# Fitting a helical minibinder to HPr

The target is the phosphocarrier protein HPr from Bacillota: MIEKKFVLETEEGLHARPASMLAKATMKYKCNIKLYKGSDKTNVYQPKSILSLMSVGAGKGELLTFVTDGDDEGEAMASIAGLFTSNFKG

The starting design is an 89-residue minibinder: DVELSEEEAEERTEKILAPFARAIKRFQRELRRARDKYRVIRRYQREFERLLERLIPRRYRRALPEDYEQLKKDIPQLMAEYRERVDRQ

Predicted starting complex, target first:
Amino acid sequence: MIEKKFVLETEEGLHARPASMLAKATMKYKCNIKLYKGSDKTNVYQPKSILSLMSVGAGKGELLTFVTDGDDEGEAMASIAGLFTSNFKG
Amino acid sequence: DVELSEEEAEERTEKILAPFARAIKRFQRELRRARDKYRVIRRYQREFERLLERLIPRRYRRALPEDYEQLKKDIPQLMAEYRERVDRQ
């Protein structure tokens, strides 16, 4: 199980395009993937779901917490980190 | 299959998803205010299903089957997530 936090820097927040990119990247992996808004674990979001991601309502500068748990958890987390490092540019 | 430039792919993605994003905001607002939250969840499940059927034109359906199938799977999952949150209240 891996837990990492990233700051969302996209101007549009976690809107249609970043949500689609994140969902498509995470769908490749078998592990369980969860998203929380900041450190608040009250509401669990599903990064493999575009609609769940858009429902987070995260804006620029917001901290997002990802948890990957399974055989390919390391590869999944690396792909997530890559999207944040590139600021979802491609 | 249709090959799109990065800009064309971004515009198509925004065009397809924008109505869903707006409906999600309305859903969340109505859910916060409603006394019968389960009725709001049922109504918006139907709304998202209508959006899926209406907002993917025939030419896009053949060109973008994975987005259609992804959205089709996402709708009941979103409703279940919110139902679980309501159940905990």

The site centres on a hydrophobic patch formed by HPr Ile50, Leu51 and Met54. The binder covers it with Leu17, Phe20 and Ile24 from helix 1, and Leu71 and Leu78 from helix 3. Around it lie polar groups, including HPr Ser49, Ser52 and Ser55 and the loop bearing HPr Asn43.

All structures and outcomes here come from computer predictions, with no laboratory measurement behind them. Each step modifies the baseline, meaning the best design so far, and is compared with it. Target residues are marked HPr; all others belong to the binder.

## 1. What does Glu6→Asn + Ile75→Val do?

The variant ranks about the same, so the starting design remains the baseline. Glu6 in helix 1 only grazes HPr Gly90, and asparagine finds no lasting partner. In helix 3, isoleucine and the smaller valine both just brush HPr Leu51, suggesting that little is at stake in this exchange.

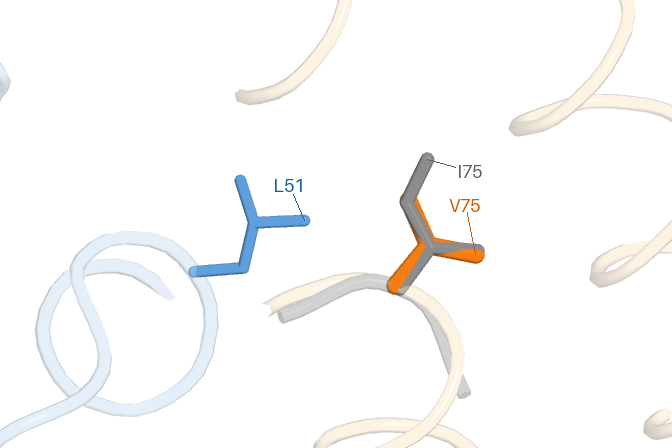
Ile75→Val beside HPr Leu51, with the old side chain in gray, the new one in orange and the target in blue. Each close-up shows one of several predicted models, with close polar atoms joined by dashes; the text counts only contacts that most of the models share.

## 2. How does Leu71→Glu + Tyr82→Met + Arg88→Tyr fare?

It ranks far worse and is dropped. In the baseline, these helix 3 residues meet HPr Leu51, Ser55 and Thr42, respectively. The variant cannot be placed reliably, so its contacts are unknown. A charged Glu71 beside the hydrophobic patch is a plausible cause, though the other substitutions may contribute.

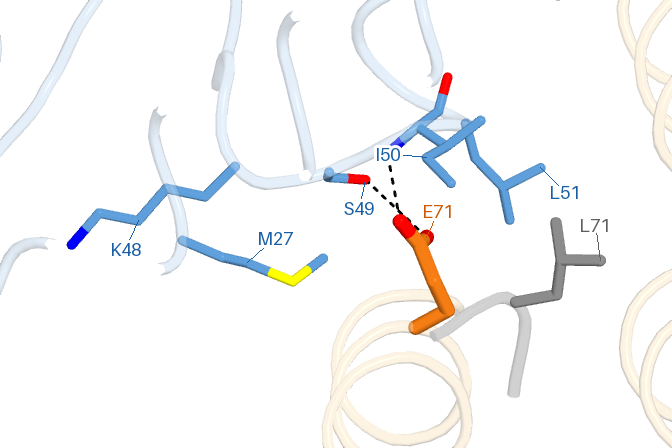
Leu71→Glu with HPr Met27 and Lys48 through Leu51.

## 3. What follows from Glu6→Asp + Glu14→Gln + Arg85→Lys?

Predicted affinity is lower, and the baseline stands. Arg85, late in helix 3, lies against HPr Asn43 and Tyr45 and hydrogen-bonds to HPr Asn43 and the HPr Val44 backbone. Lysine keeps only the bond to HPr Asn43, perhaps because it lacks arginine's broad, flat tip. Gln14 gains contacts with HPr Ala16 and Arg17, while Asp6 has no steady partner.

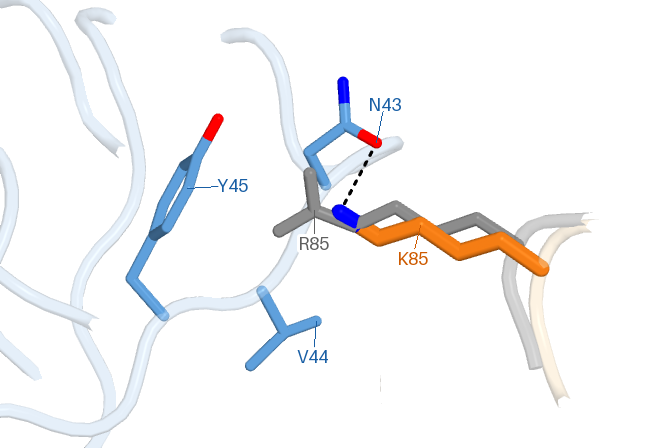
Arg85→Lys beside HPr Asn43, Val44 and Tyr45.

## 4. Where does Gln28→Ser + Arg85→Phe rank?

This pair is far inferior by the score and is set aside. Gln28 in helix 1 hydrogen-bonds to the HPr Ser55 backbone, which serine seems too short to reach. Phe85 still rests on HPr Asn43 and Tyr45 but cannot supply arginine's hydrogen bonds. Lost polar contacts at either position could explain the drop.

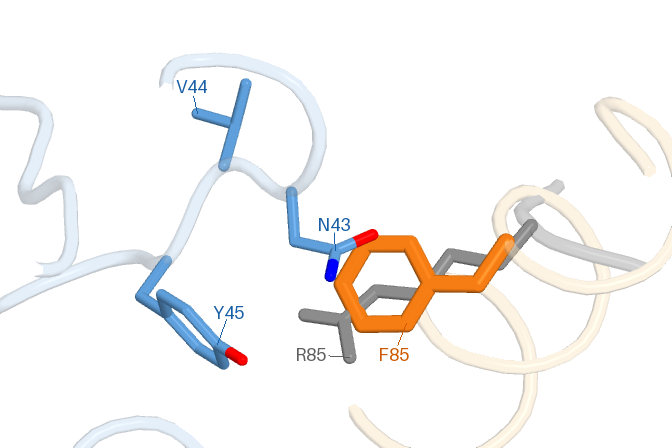
Arg85→Phe with HPr Asn43, Val44 and Tyr45.

## 5. What is the effect of Glu6→Asp + Leu78→Thr?

The modelled interaction gets weaker, so neither substitution stays. Like leucine, Thr78 touches HPr Leu51, and it adds hydrogen bonds to HPr Ser49 and the HPr Ser52 backbone. However, Leu17 loses contact with HPr Met54, and Asp6 makes no lasting contact. The new bonds may not compensate for reduced hydrophobic bulk.

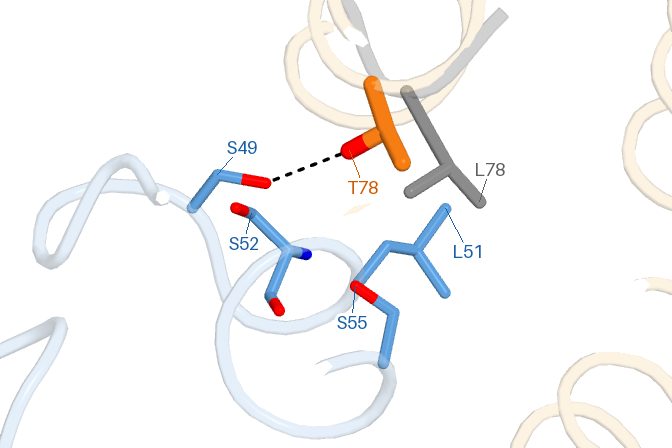
Leu78→Thr among HPr Ser49, Leu51, Ser52 and Ser55.

## 6. How does Ala21→Gln + Arg85→Asn compare?

It ranks worse and is not kept. In helix 1, Gln21 settles against HPr His15 and Met54, which alanine hardly reaches. The short Asn85 still touches HPr Asn43 but gives up arginine's hydrogen bonds and its contact with HPr Tyr45. That loss may outweigh the added packing.

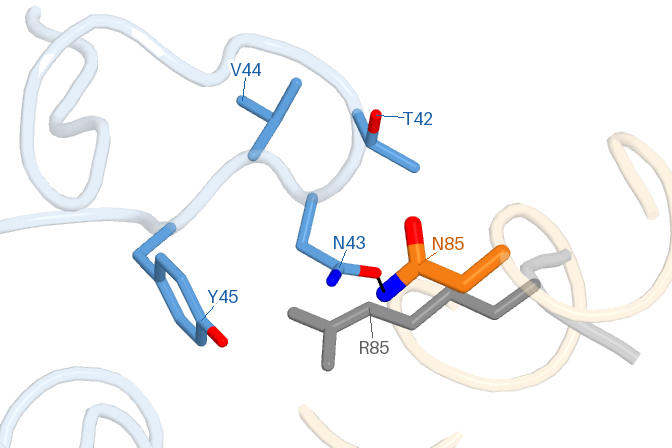
Arg85→Asn alongside HPr Thr42 through Tyr45.

## 7. What happens with Tyr82→Glu + Arg88→Gln?

The pair is predicted to weaken binding, and the baseline holds. Tyr82 leans on HPr Ser55, and Arg88 hydrogen-bonds to the HPr Thr42 backbone. Neither replacement keeps a steady contact, so this end of helix 3 probably loses support, despite new contacts from Gln70 and Glu81.

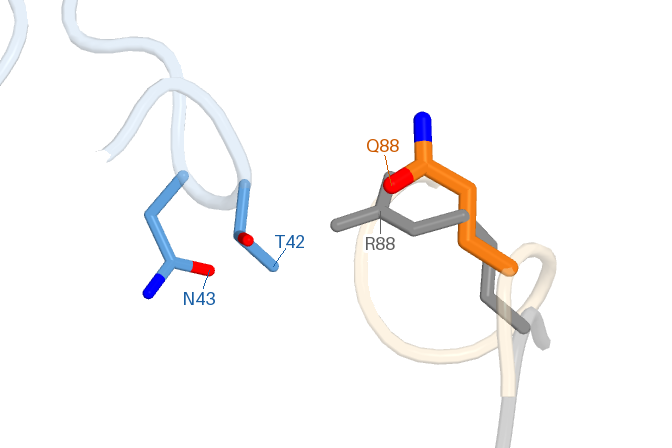
Arg88→Gln near HPr Thr42 and Asn43.

## 8. What does Glu6→Tyr + Glu14→Arg + Ala21→Val do?

The result is inferior by the score and is discarded. Val21 adds packing against HPr Met54, while Tyr6 and Arg14 merely skim HPr Arg17 and Ala16, respectively. Elsewhere, Tyr82 leaves HPr Ser55 and Arg85 loses its bond to HPr Asn43. Reversing the charge at position 14, near the positive HPr Arg17, may also cost something.

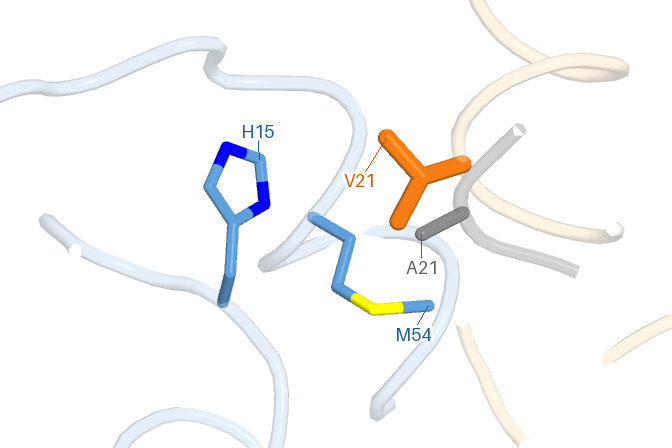
Ala21→Val with HPr His15 and Met54.

## 9. How does Leu71→Ile + Asp74→Val fare?

Predicted affinity is lower, leaving the baseline in place. Asp74 in helix 3 hydrogen-bonds to the backbone of HPr Ile50 and Leu51, where a target helix begins. Valine preserves the packing but cannot accept those bonds. Ile71, branched differently from leucine, loses contact with HPr Leu51. Either loss could matter.

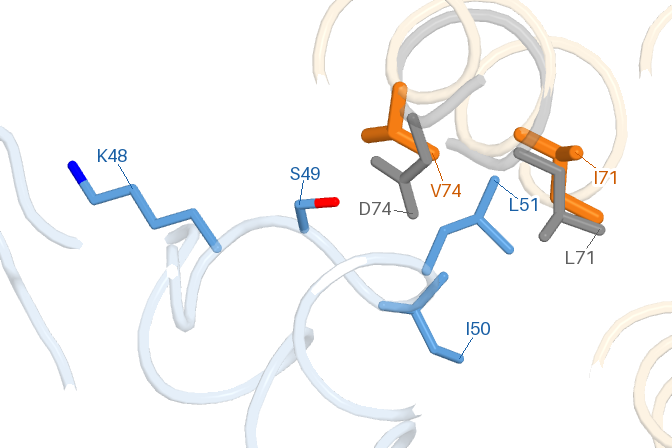
Leu71→Ile + Asp74→Val beside HPr Lys48 through Leu51.

## 10. What comes of Glu6→Asp + Gln77→Phe + Arg88→Val?

The variant ranks worse and is left behind. Gln77 in helix 3 rests against HPr Gln46, which phenylalanine only grazes. Val88 loses the backbone bond to HPr Thr42, and Asp6 has no lasting partner. Hydrophobic side chains may be a poor match for this polar rim.

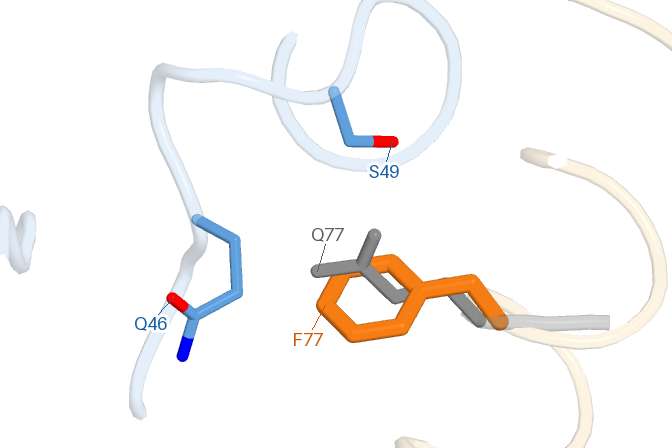
Gln77→Phe near HPr Gln46 and Ser49.

## 11. Where does Glu14→Arg + Leu78→Glu rank?

It ranks far worse, so the baseline is unchanged. No dependable binding arrangement emerges, leaving the new contacts unknown. Leu78 ordinarily covers HPr Leu51, and burying a carboxylate there would probably be costly. Arg14 might also be repelled by HPr Arg17.

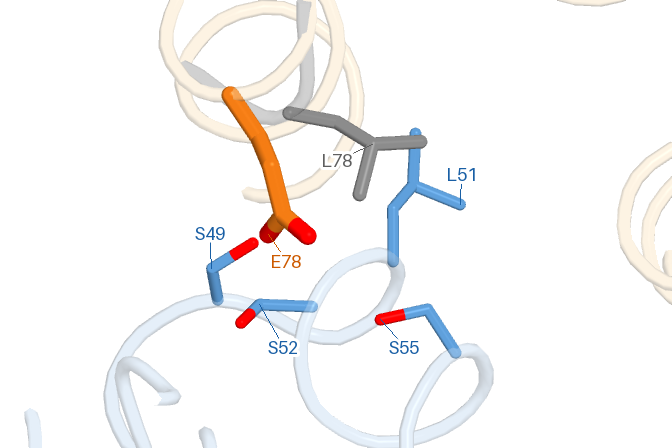
Leu78→Glu, overlaid on the baseline's pose, with HPr Ser49, Leu51, Ser52 and Ser55.

## 12. What happens with Pro57→Gly + Leu78→Phe?

The modelled interaction gets stronger, and both substitutions enter the baseline. Where leucine packs against HPr Leu51 alone, Phe78 spreads across HPr Leu51, Ser52 and Ser55. Gln28 and Tyr82 also gain contacts with HPr Ser55, although Asp74 and Arg85 lose some hydrogen bonding.

The broad ring plausibly fills this space more fully while staying hydrophobic. Position 57, in a loop, has no steady target contact before or after, but an indirect effect of the flexible glycine cannot be excluded.

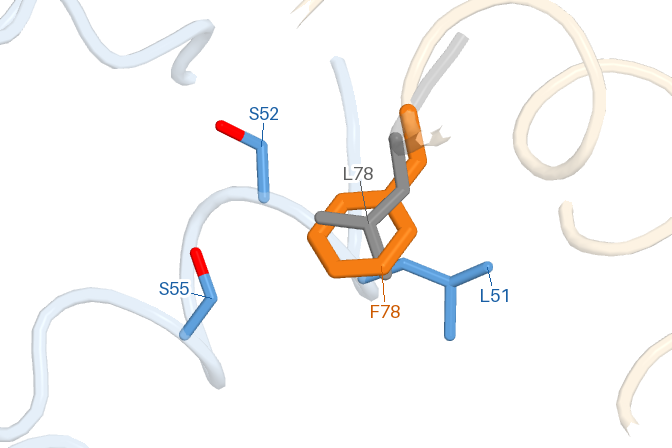
Leu78→Phe with HPr Leu51, Ser52 and Ser55.

## 13. What is the effect of Ile24→Phe + Gln70→Trp?

Predicted affinity is much lower, and the pair is rejected. Ile24 touches HPr Leu51, Met54 and Ser55, whereas phenylalanine keeps only the last of these. In helix 3, Trp70 adds packing against HPr Ala23 and Lys24 but forfeits glutamine's bond to the HPr Lys48 backbone. The larger rings may disturb the fit over the central patch.

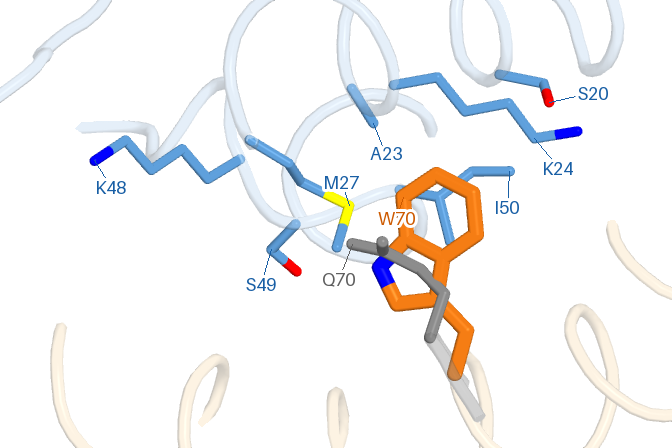
Gln70→Trp with HPr residues including Ala23, Lys24, Met27, Lys48 and Ile50.

## 14. How does Asp67→Gly + Tyr82→Leu compare?

By the score it is far inferior, so neither substitution is retained. Asp67's salt bridge to HPr Lys24 disappears, as do Tyr82's packing and hydrogen bond with HPr Ser55. Neither new residue engages the target steadily. Glycine may also destabilize helix 3, so the drop cannot be assigned to the salt bridge alone.

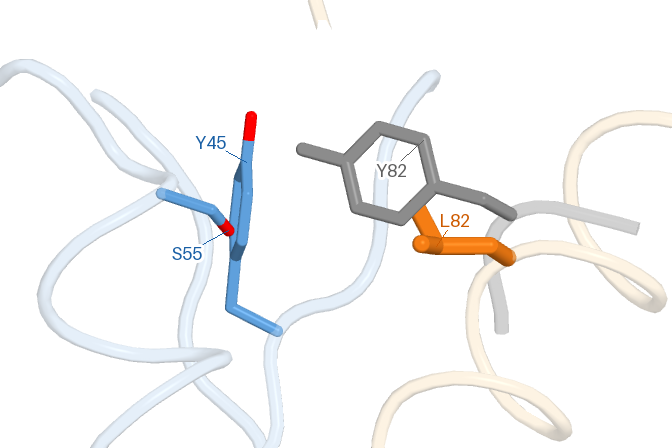
Tyr82→Leu beside HPr Tyr45 and Ser55.

## 15. What follows from Glu6→Gln + Glu14→His + Arg88→Phe?

Together they are predicted to weaken binding, and the baseline stays. Glu14 hydrogen-bonds to the HPr Arg17 backbone in the current baseline, while histidine only brushes HPr Ala16. Positions 6 and 88 lose contacts that are already marginal. Tyr82 also parts from HPr Ser55, and Arg85 from HPr Tyr45, so the cost may be spread over both helices.

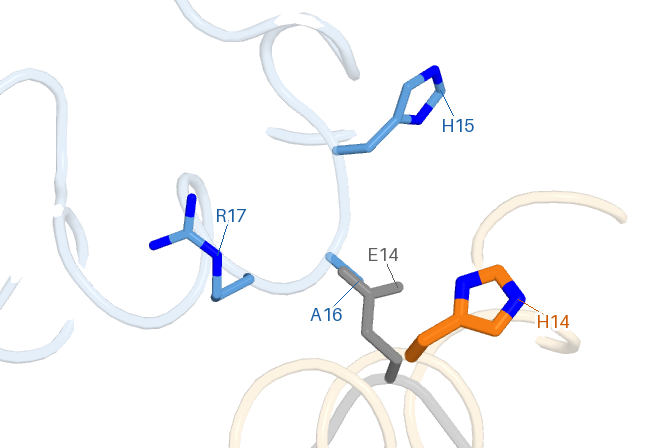
Glu14→His near HPr His15, Ala16 and Arg17.

## 16. What does Gln28→His + Leu71→Tyr do?

The modelled interaction gets much weaker, and the variant is dropped. His28 stays against HPr Ser55 but lacks glutamine's backbone hydrogen bond. Tyr71 meets HPr Ile50 in place of HPr Leu51, while Gln70 loses its own contact with HPr Ile50. The tyrosine may be crowding a space that suits leucine.

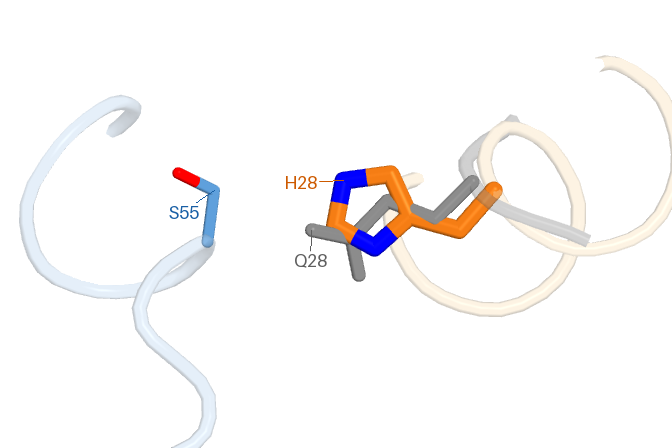
Gln28→His beside HPr Ser55.

## 17. How does Ala18→Asp + Asp67→Leu + Asp74→Glu fare?

Predicted affinity is higher, and this variant becomes the baseline. In helix 1, Asp18 hydrogen-bonds to HPr His15, where alanine has no steady contact. Glu74 keeps aspartate's contacts, adds packing against HPr Ile50, and gains bonds to HPr Ser49 and the HPr Leu51 backbone. Its extra length may position the carboxylate better at the start of the target helix, where backbone NH groups are exposed.

Leu67 gives up the salt bridge to HPr Lys24 and only skims HPr Ile50, while Glu14 gains a salt bridge to HPr Arg17. Because the substitutions arrive together, their separate contributions are unknown.

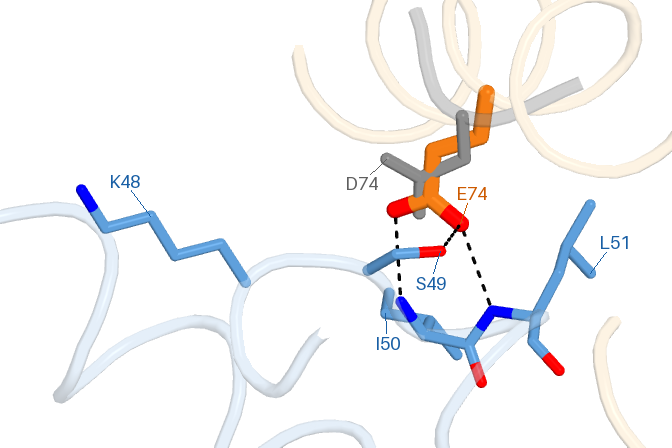
Asp74→Glu with HPr Lys48, Ser49, Ile50 and Leu51.

## 18. What comes of Arg12→Leu + Lys25→Arg?

The ranking is essentially unchanged, so the baseline is kept. Neither helix 1 position holds a target contact before or after, which fits the neutral result. Tyr82 gains a hydrogen bond to HPr Ser55 without evident benefit.

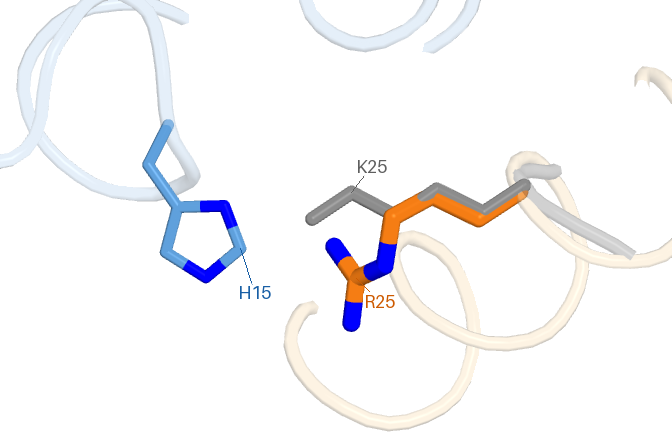
Lys25→Arg shown with HPr His15.

## The resulting design

The best design is the one from step 17. It ranks better than the start, has a confidently predicted interface, and carries Ala18→Asp + Pro57→Gly + Asp67→Leu + Asp74→Glu + Leu78→Phe.

Its sequence is: DVELSEEEAEERTEKILDPFARAIKRFQRELRRARDKYRVIRRYQREFERLLERLIGRRYRRALPELYEQLKKEIPQFMAEYRERVDRQ

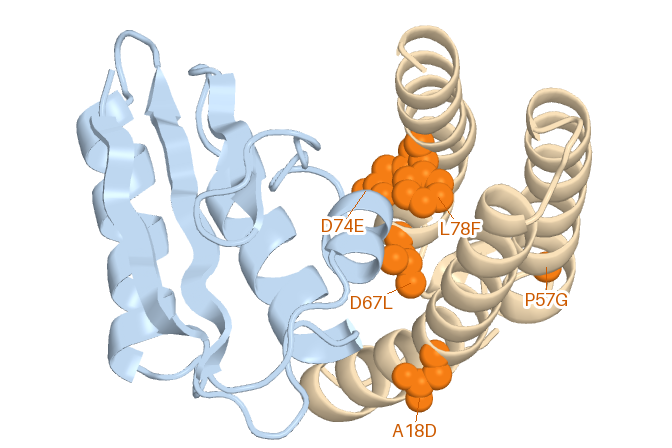
The whole final complex, with HPr in pale blue, the binder in pale orange and side chains that differ from the start as orange spheres.

## What HPr wants from a binder

The predictions favor a closely fitted hydrophobic cover over HPr Ile50, Leu51 and Met54, supplied by Leu17, Phe20, Ala21, Ile24, Leu71 and Phe78. An aromatic ring appears to suit position 78, while isoleucine at 24 and leucine at 71 remain preferred. Every step combines substitutions, so these preferences are inferences.

Around that core, the predictions favor polar side chains with suitable reach: Glu74 for HPr Ser49 and the adjoining backbone, Gln28 for the HPr Ser55 backbone, Asp18 for HPr His15 and Glu14 for HPr Arg17. Arg85 rests against HPr Asn43, and every variant replacing it ranks lower. Variants replacing Tyr82 or Arg88 also rank lower, though the final contacts do not explain why. The salt bridge from position 67 appears dispensable, at least alongside Asp18 and Glu74.

The predictions argue against charge at 71 or 78, a small polar residue at 78, bulky rings at 24 or 71, and glycine within helix 3. They also disfavor trading the hydrogen-bonding groups at 74 and 85 for purely hydrophobic side chains.